Side-chain swaps in a minibinder against ribose-5-phosphate isomerase

The target is ribose-5-phosphate isomerase from Eurotiomycetidae.

Target sequence: MASVSVIETAKRAAGKAAVENHYPKDAKFVGIGSGSTIVYVVEAIKESGVDTSATKYVPTGFQSKQLILSAGLTAVDFDSLPEGTVLDVAFDGADEVDDDLNLIKGGGACLFQEKIVALQAKEFICVADSRKLQSRLLSNWKYIPIEVAPIAAARVLTALREIGSIQPALRLNTDPKQGPLKTDQAFYIIDAPFPTLLTQSDVAAGKGGSGKDGIWEVEALSRAIKQIPGVLDVGIFSGLTGPQARALGGVGGQKPIAAYFGMPDGSVSVRKAAA

Starting binder sequence: MIKKYLGKYSPEAEELVREIEKALRRYEEAKKNADSEEGKKRLKEAKKELLKLLLIYFGGEDGDLNSFERFFKEVFL

Predicted starting complex, target first:
């Protein structure tokens, strides 16, 4: 409990800081991610005293929606948004964050809706505790979550081994008698271990990352997995920030502009994207 | 009822599970006394507190989204 209490206090501090710095006054549409850390983002929005009466909150799954509703906030499902709607900001957690602000997500099995919500937001803000703060992905967290069509699961497992995954596995419910975990899309999750992923800085330094010997750079692995028939999406959030995407004529990006990490000593460490 | 939905959980989660059990008992008691406007307010707050604890638990390493949905439907619907 002391360790859990410290971790939860850290998550609360990170959520508060992220909301204070990034929640816009007069927000119209706000994305709300999934997982235990996002509980504290919603708490911070409510405690801030901002007027939420005209704001619509876009969930990333059933849990996220119940969080929104329980806080007395107005939820609007992603597919109910009017065409062309852009979210002012989206807040979400991560399973791991590297030096380039690439994320692993999908430990909670909500990665697809999390990705499409982030991609529709002007700004995406990551909130986490210090355990998620790493130099490279697959340092502490050990696998890439992948959402797959159930009929293709066996073929995807084979393809993952061929590109260097070490014992990829179909995710079961926590009680395995309940069978494969089903996402909100009625898909499955495959958890695929790989060696520690290289960053863009590693590639620039000539360290490889093309997949030779199973050693991948983050974006290269994401593309390689995404192209396997039967994969809906990959638990890698990389590429552009929202501002970068807009500069190129797009809407939002998968990479956060900032990641907030609650530290064990009560402080909040912030990793910001390069301008 | 708690054990049915929480299953096995790590020793680290024991205190959180005890807090969930307390919050569930408070929620069930509030349901019995929800005749007045003040009772209805207490029920709403008890549900909110229970749900917050459940979201922390099921969003962590010991839970999953399928077991959360089953608990939610059984207890709140």
């Amino acid at each position: 409990m002391a360790s859990v209490s410290v971790i939860e206090t850290a998550k609360r501090a990170a959520g508060k800081a992220a909301v204070e710095n990034h929640y816009p006054k007069d927000a119209k549409f706000v994305g709300i991610g999934s997982g235990s850390t996002i509980v504290y983002v919603v708490e911070a929005i409510k405690e801030s005293g901002v007027d939420t009466s005209a704001t619509k909150y876009v969930p990333t799954g059933f849990q996220s929606k119940q969080l929104i509703l329980s806080a007395g906030l107005t939820a609007v499902d992603f597919d109910s948004l009017p065409e062309g709607t852009v979210l002012d900001v989206a807040f979400d957690g991560a399973d791991e964050v590297d030096d380039d602000l690439n994320l692993i997500k999908g430990g909670g099995a909500c990665l697809f809706q999390e990705k499409i919500v982030a991609l529709q937001a002007k700004e995406f803000i990551c909130v986490a505790d210090s355990r998620k703060l790493q130099s490279r992905l697959l340092s502490n967290w050990k696998y890439i979550p992948i959402e797959v069509a159930p009929i293709a699961a066996a073929r995807v497992l084979t393809a993952l081994r061929e590109i260097g995954s070490i014992q990829p596995a179909l995710r079961l419910n926590t009680d395995p008698k309940q069978g494969p975990l089903k996402t909100d899309q009625a898909f499955y999750i495959i958890d695929a271990p790989f060696p520690t992923l290289l960053t863009q800085s590693d590639v620039a330094a000539g360290k490889g990352g093309s997949g030779k010997d199973g050693i991948w750079e983050v974006e290269a692995l994401s593309r390689a997995i995404k192209q396997i028939p039967g994969v809906l999406d990959v638990g890698i959030f990389s590429g552009l920030t929202g501002p970068q995407a807009r500069a190129l004529g797009g809407v939002g990006g998968q990479k956060p502009i900032a990641a907030y990490f609650g530290m064990p000593d009560g402080s909040v460490s912030v990793r910001k994207a390069a301008a | 009822m708690i054990k049915k939905y929480l299953g096995k959980y790590s020793p680290e989660a024991e205190e959180l599970v005890r807090e969930i059990e307390k919050a569930l008992r408070r929620y069930e008691e509030a349901k019995k006394n929800a005749d007045s406007e003040e009772g209805k307010k207490r029920l709403k707050e008890a549900k909110k507190e229970l749900l917050k604890l459940l979201l922390i638990y099921f969003g962590g390493e010991d839970g999953d989204l399928n077991s959360f949905e089953r608990f939610f439907k059984e207890v709140f619907l």

All structures and changes in binding described here are computed predictions, and none is measured.

The F72Y mutant is predicted to bind the target about as well as the parent sequence, meaning the best design so far, which here is the starting binder. F72, in the binder's fourth helix, rests against the target's F62 and Q66. Tyrosine keeps these contacts and adds a hydrogen bond to Q66. The extra bond may earn little because a polar group must give up bonds to water to form it. The parent sequence keeps F72.

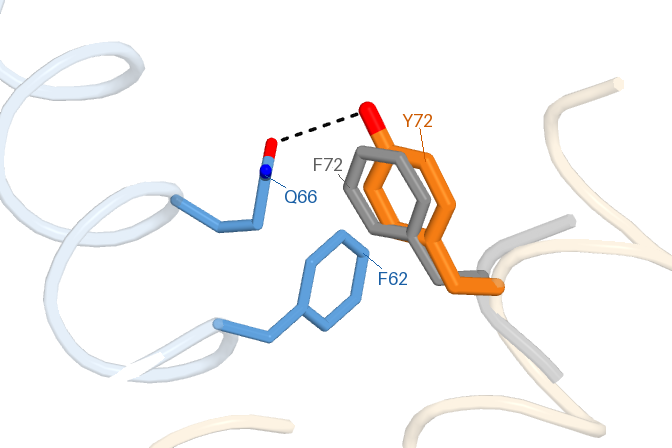
F72Y is shown beside target F62 and Q66, with the old side chain in gray, the new one in orange and target residues in blue. Here and below, any dashes link polar atoms that lie close in one sampled model; only those that persist from model to model count as bonds in the text.

The binder bearing E15F and L55M is predicted to engage the target far less tightly than the parent sequence does. E15, in the second helix, has no consistent contact with the target, while L55, in the third, lies against target Q63 and L67. The mutant cannot be placed reliably on the target, so its contacts are unknown. Flexible methionine may fit less well than branched leucine, or an exposed phenylalanine may unsettle the binder, but the effects cannot be separated. Neither swap is kept.

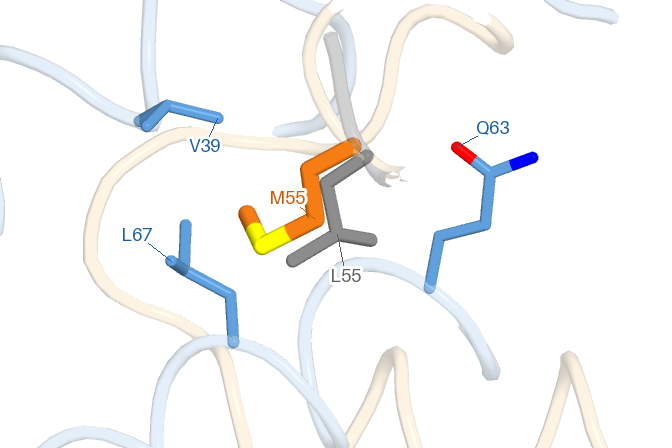
L55M is laid onto the parent's pose, near target V39, Q63 and L67.

Of the parent sequence and the L55N mutant, the better predicted binder is the parent, by a wide margin. Again no dependable bound structure emerges, but here the loss traces to a single position. Asparagine is shorter than leucine and polar, which probably makes it a poor partner for target L67 and the hydrocarbon part of Q63. L55 stays.

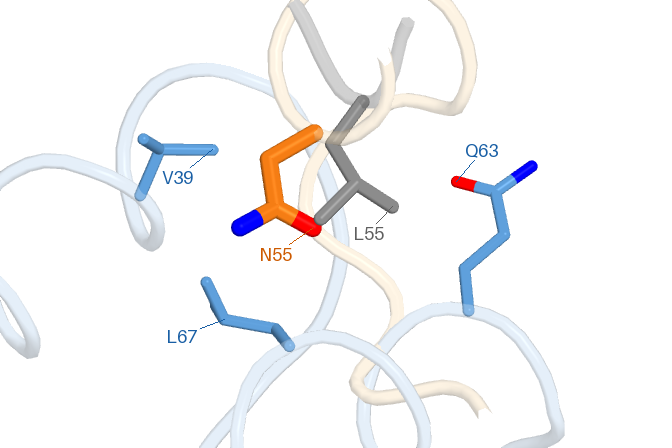
L55N is laid onto the parent's pose, near target V39, Q63 and L67.

With A34S, the binder is a comparable prospect to the parent sequence in predicted binding. Position 34 lies in a binder loop, and neither alanine nor serine makes lasting contact with the target. A small change away from the interface has little to act on, and the swap is not carried forward.

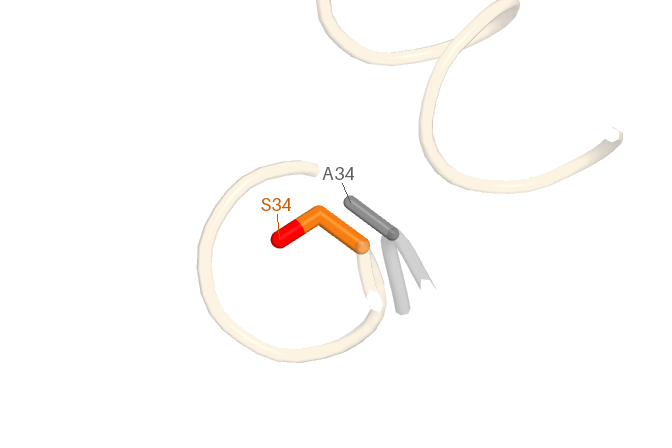
A34S is shown with no target residue close enough to be drawn.

For the mutant carrying L65F and R70K, predicted affinity goes down. Both positions are in the binder's fourth helix. L65 sits against target A109, whereas phenylalanine leaves that residue and meets F62, Q63 and D184. Position 70 only grazes target Q178, whether as arginine or lysine. Nearby, binder N66 loses its contact with target L181. A bulky ring beside the charged D184 may be a poor match, although a contribution from R70K cannot be excluded. Both swaps are dropped.

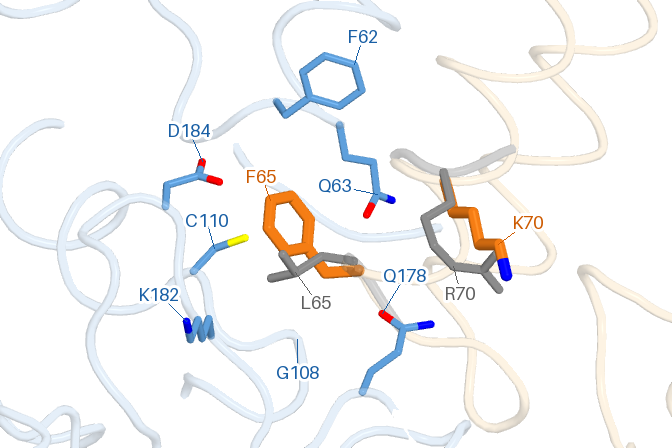
L65F and R70K are shown among target F62, Q63, G108, C110, Q178, K182 and D184.

The predicted affinity of the N66D mutant, set against the parent sequence, comes out behind. N66, in the fourth helix, nestles against target N173 and L181 and forms hydrogen bonds with N173 and the backbone of K182. Aspartate keeps its hold on N173 but loses L181 and K182. Its neighbors in the binder are affected too: D64 loses target L181, and L65 trades A109 for Q63. Asparagine can both donate and accept hydrogen bonds, while charged aspartate can only accept, so the site plausibly needs the neutral amide. N66 is retained.

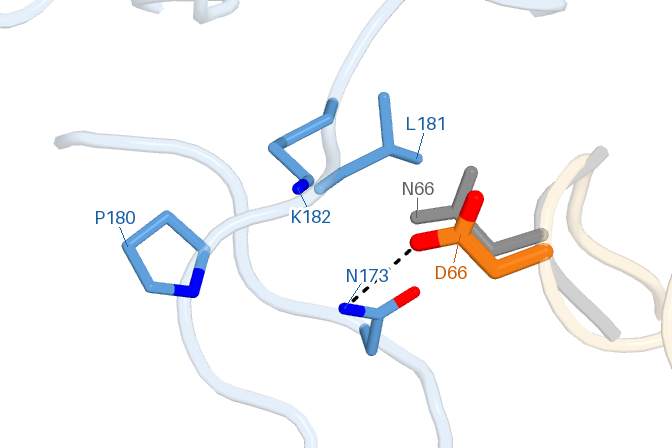
N66D is shown with target N173, P180, L181 and K182.

The mutant with D62L and G63V is predicted to bind the target much worse. Both residues lie in the loop joining the binder's third and fourth helices, and they only brush target T174. No trustworthy pose is found for the mutant, and such light contacts do not explain the loss. Glycine allows backbone angles that valine resists, and aspartate often stabilizes turns, so either swap could distort the loop. The parent sequence is unchanged.

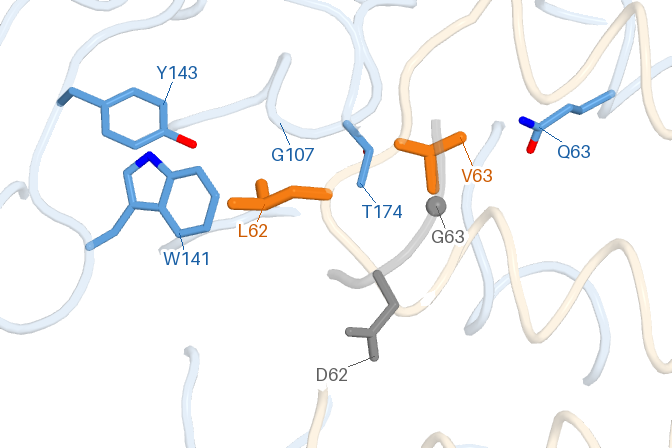
D62L and G63V are laid onto the parent's pose, with target Q63, G107, W141, Y143 and T174.

The binder bearing K52R and L65K is predicted to engage the target more tightly than the parent sequence does. In the third helix, K52 touches target V39 and forms a salt bridge with E43, but sits near the positive R12. Arginine gives up the first two interactions and keeps the unfavorable neighbor. At position 65, lysine preserves leucine's contact with A109, adds T183 and forms a salt bridge with target D184. Binder F68 meanwhile loses touch with target Q66. Lysine's hydrocarbon stem and charged tip seem well matched to this patch, making L65K the likelier source of the gain, though neither swap is tested alone. Both enter the parent sequence.

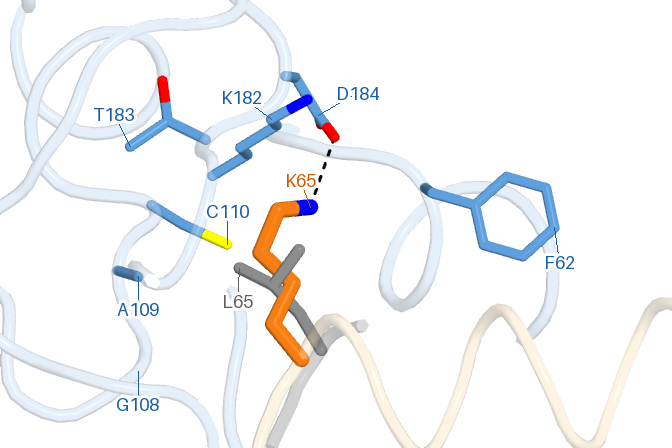
L65K is shown among target F62, G108, A109, C110, K182, T183 and D184.

Between the new parent sequence and its S67A mutant, the better predicted binder is the mutant. Position 67, in the fourth helix, makes only glancing contact with target N173 before and after. Binder D64 now leans on target T174 and no longer on L181. These contacts do not clearly account for the gain. Alanine favors helices more than serine does, so it may steady the segment that presents K65 and N66. S67A is carried forward.

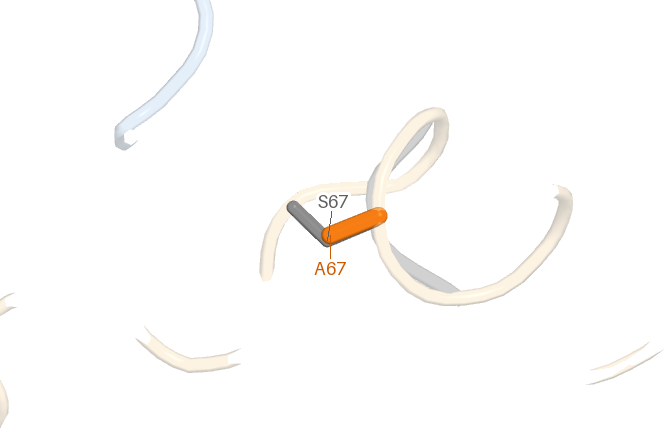
S67A is shown with no target residue near enough to appear.

F72Y, made on this updated parent sequence, gives a comparable candidate in predicted binding. As before, the ring stays against target F62 and Q66, and tyrosine adds a hydrogen bond to Q66. The same result in two backgrounds suggests that the ring does the useful work and the hydroxyl is optional. F72 remains.

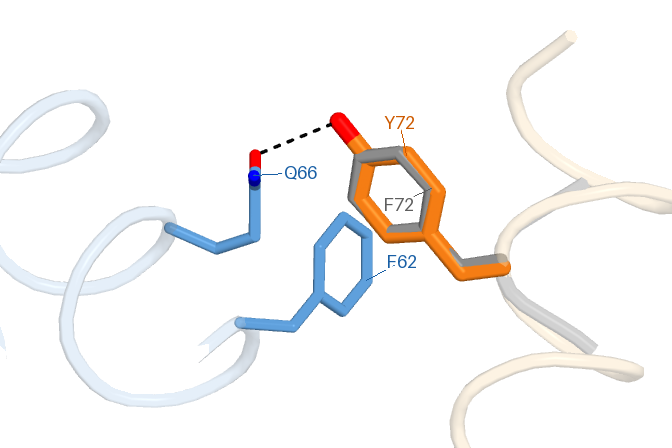
F72Y in the updated binder is shown beside target F62 and Q66.

With D64F and N66H together, predicted affinity falls steeply. D64, in the loop before the binder's fourth helix, lies against target T174 and hydrogen-bonds to both its side chain and its backbone. N66 supplies the neighboring bonds to N173 and K182. The mutant has no reliable placement on the target. Phenylalanine cannot reproduce aspartate's hydrogen bonds, and histidine is bulkier than asparagine, so either swap could disrupt this polar cluster. Neither is adopted.

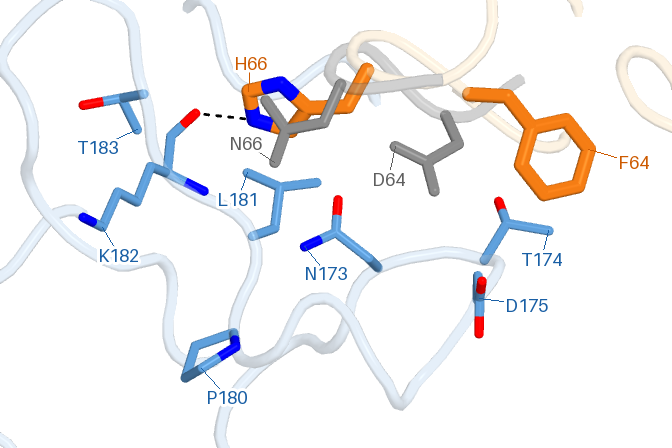
D64F and N66H are shown with target N173, T174, D175, P180, L181, K182 and T183.

The modelled affinity of the I56L mutant comes out about even with that of the parent sequence. I56, in the third helix, rests on target V39. Leucine keeps that contact and also reaches S36 and Y40. The site appears to accept either hydrophobic shape, and touching more residues brings no clear advantage. The parent sequence keeps I56.

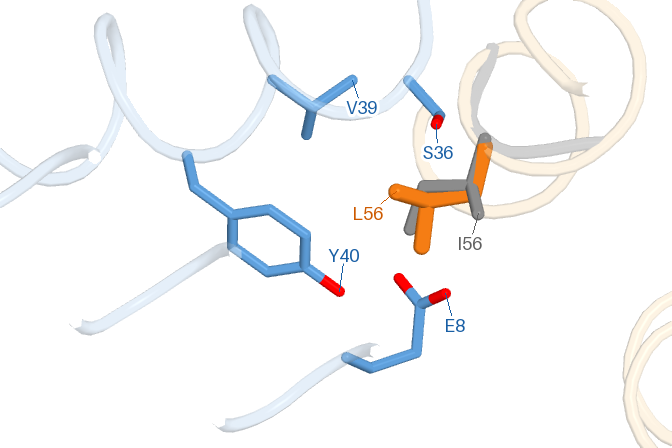
I56L is shown near target E8, S36, V39 and Y40.

The D64Y mutant is predicted to bind the target far worse than the parent sequence. Tyrosine still touches target T174 but loses the hydrogen bonds that aspartate makes there. The changes spread across the interface. Binder N66 loses target L181, and the backbone hydrogen bond between binder G59 and target S36 disappears. In the third helix, R52 and L55 pick up target V39, while I56 leaves it for E8. This suggests that the compact aspartate helps position the whole binder, a role a large ring cannot fill. D64 stays.

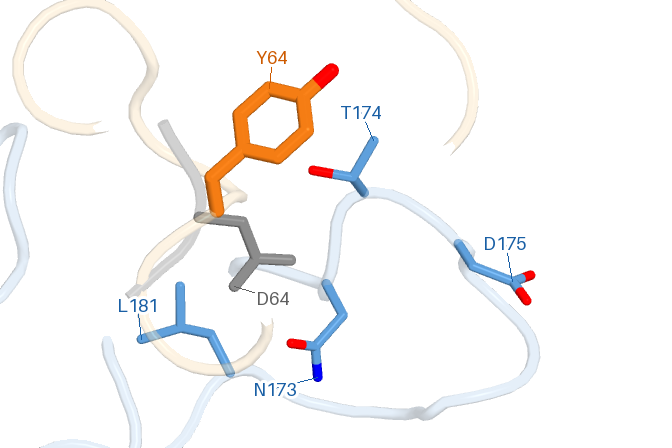
D64Y is shown with target N173, T174, D175 and L181.

The binder bearing L55N, now alongside K52R, L65K and S67A, is predicted to engage the target much less tightly than the parent sequence does. This time the contacts can be examined. Leucine lies against target Q63 and L67. Asparagine loses L67, touches V39 and Q63, and forms hydrogen bonds with Q63, including one involving backbone. Binder K65 also gains a contact with target C110. The new polar interactions apparently cannot repay the loss of leucine's hydrophobic fit, in agreement with the earlier result for this swap. L55 is kept.

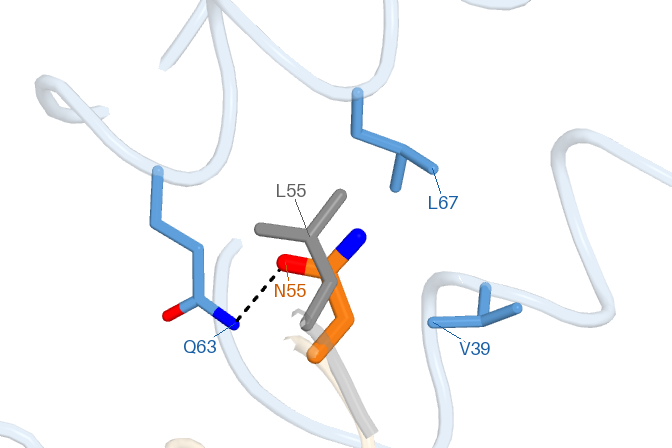
L55N in the updated binder is shown with target V39, Q63 and L67.

The best design overall carries K52R, L65K and S67A. It is predicted to bind better than the starting binder, and its interface is modelled with confidence.

Final binder sequence: MIKKYLGKYSPEAEELVREIEKALRRYEEAKKNADSEEGKKRLKEAKKELLRLLLIYFGGEDGDKNAFERFFKEVFL

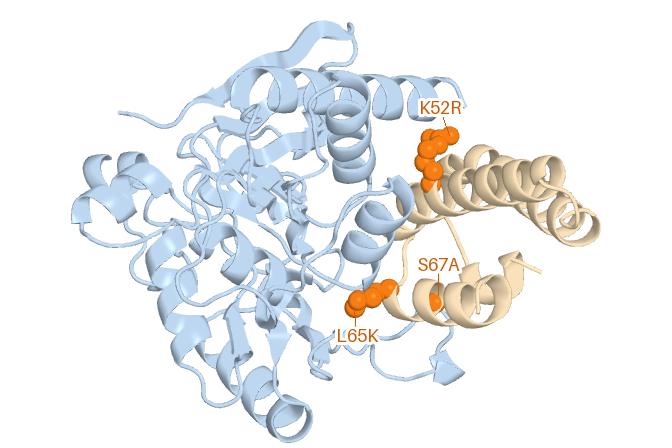
The final complex has the target in pale blue, the binder in pale orange and the side chains that differ from the start as orange spheres.

Against this target, the predictions favor hydrophobic contacts paired with a closely fitted polar cluster. On the hydrophobic side, they favor leucine at binder position 55 against target Q63 and L67, and isoleucine or leucine at 56 against V39. Phenylalanine and tyrosine serve about equally at 72 against F62 and Q66, with the unvaried F68 also resting on F62. On the polar side, they favor aspartate at 64 for target T174 and asparagine at 66 for N173 and the K182 backbone. Alanine is preferred to serine at 67, and lysine at 65 appears to suit target D184, though its benefit is seen only together with R52.

The predictions argue against asparagine at binder position 55, a large ring at 64 and a negative charge at 66. They also discourage replacing the loop pair D62 and G63 with hydrophobic residues. Added contacts and hydrogen bonds do not by themselves improve predicted binding here, least of all when they displace a side chain that already fits.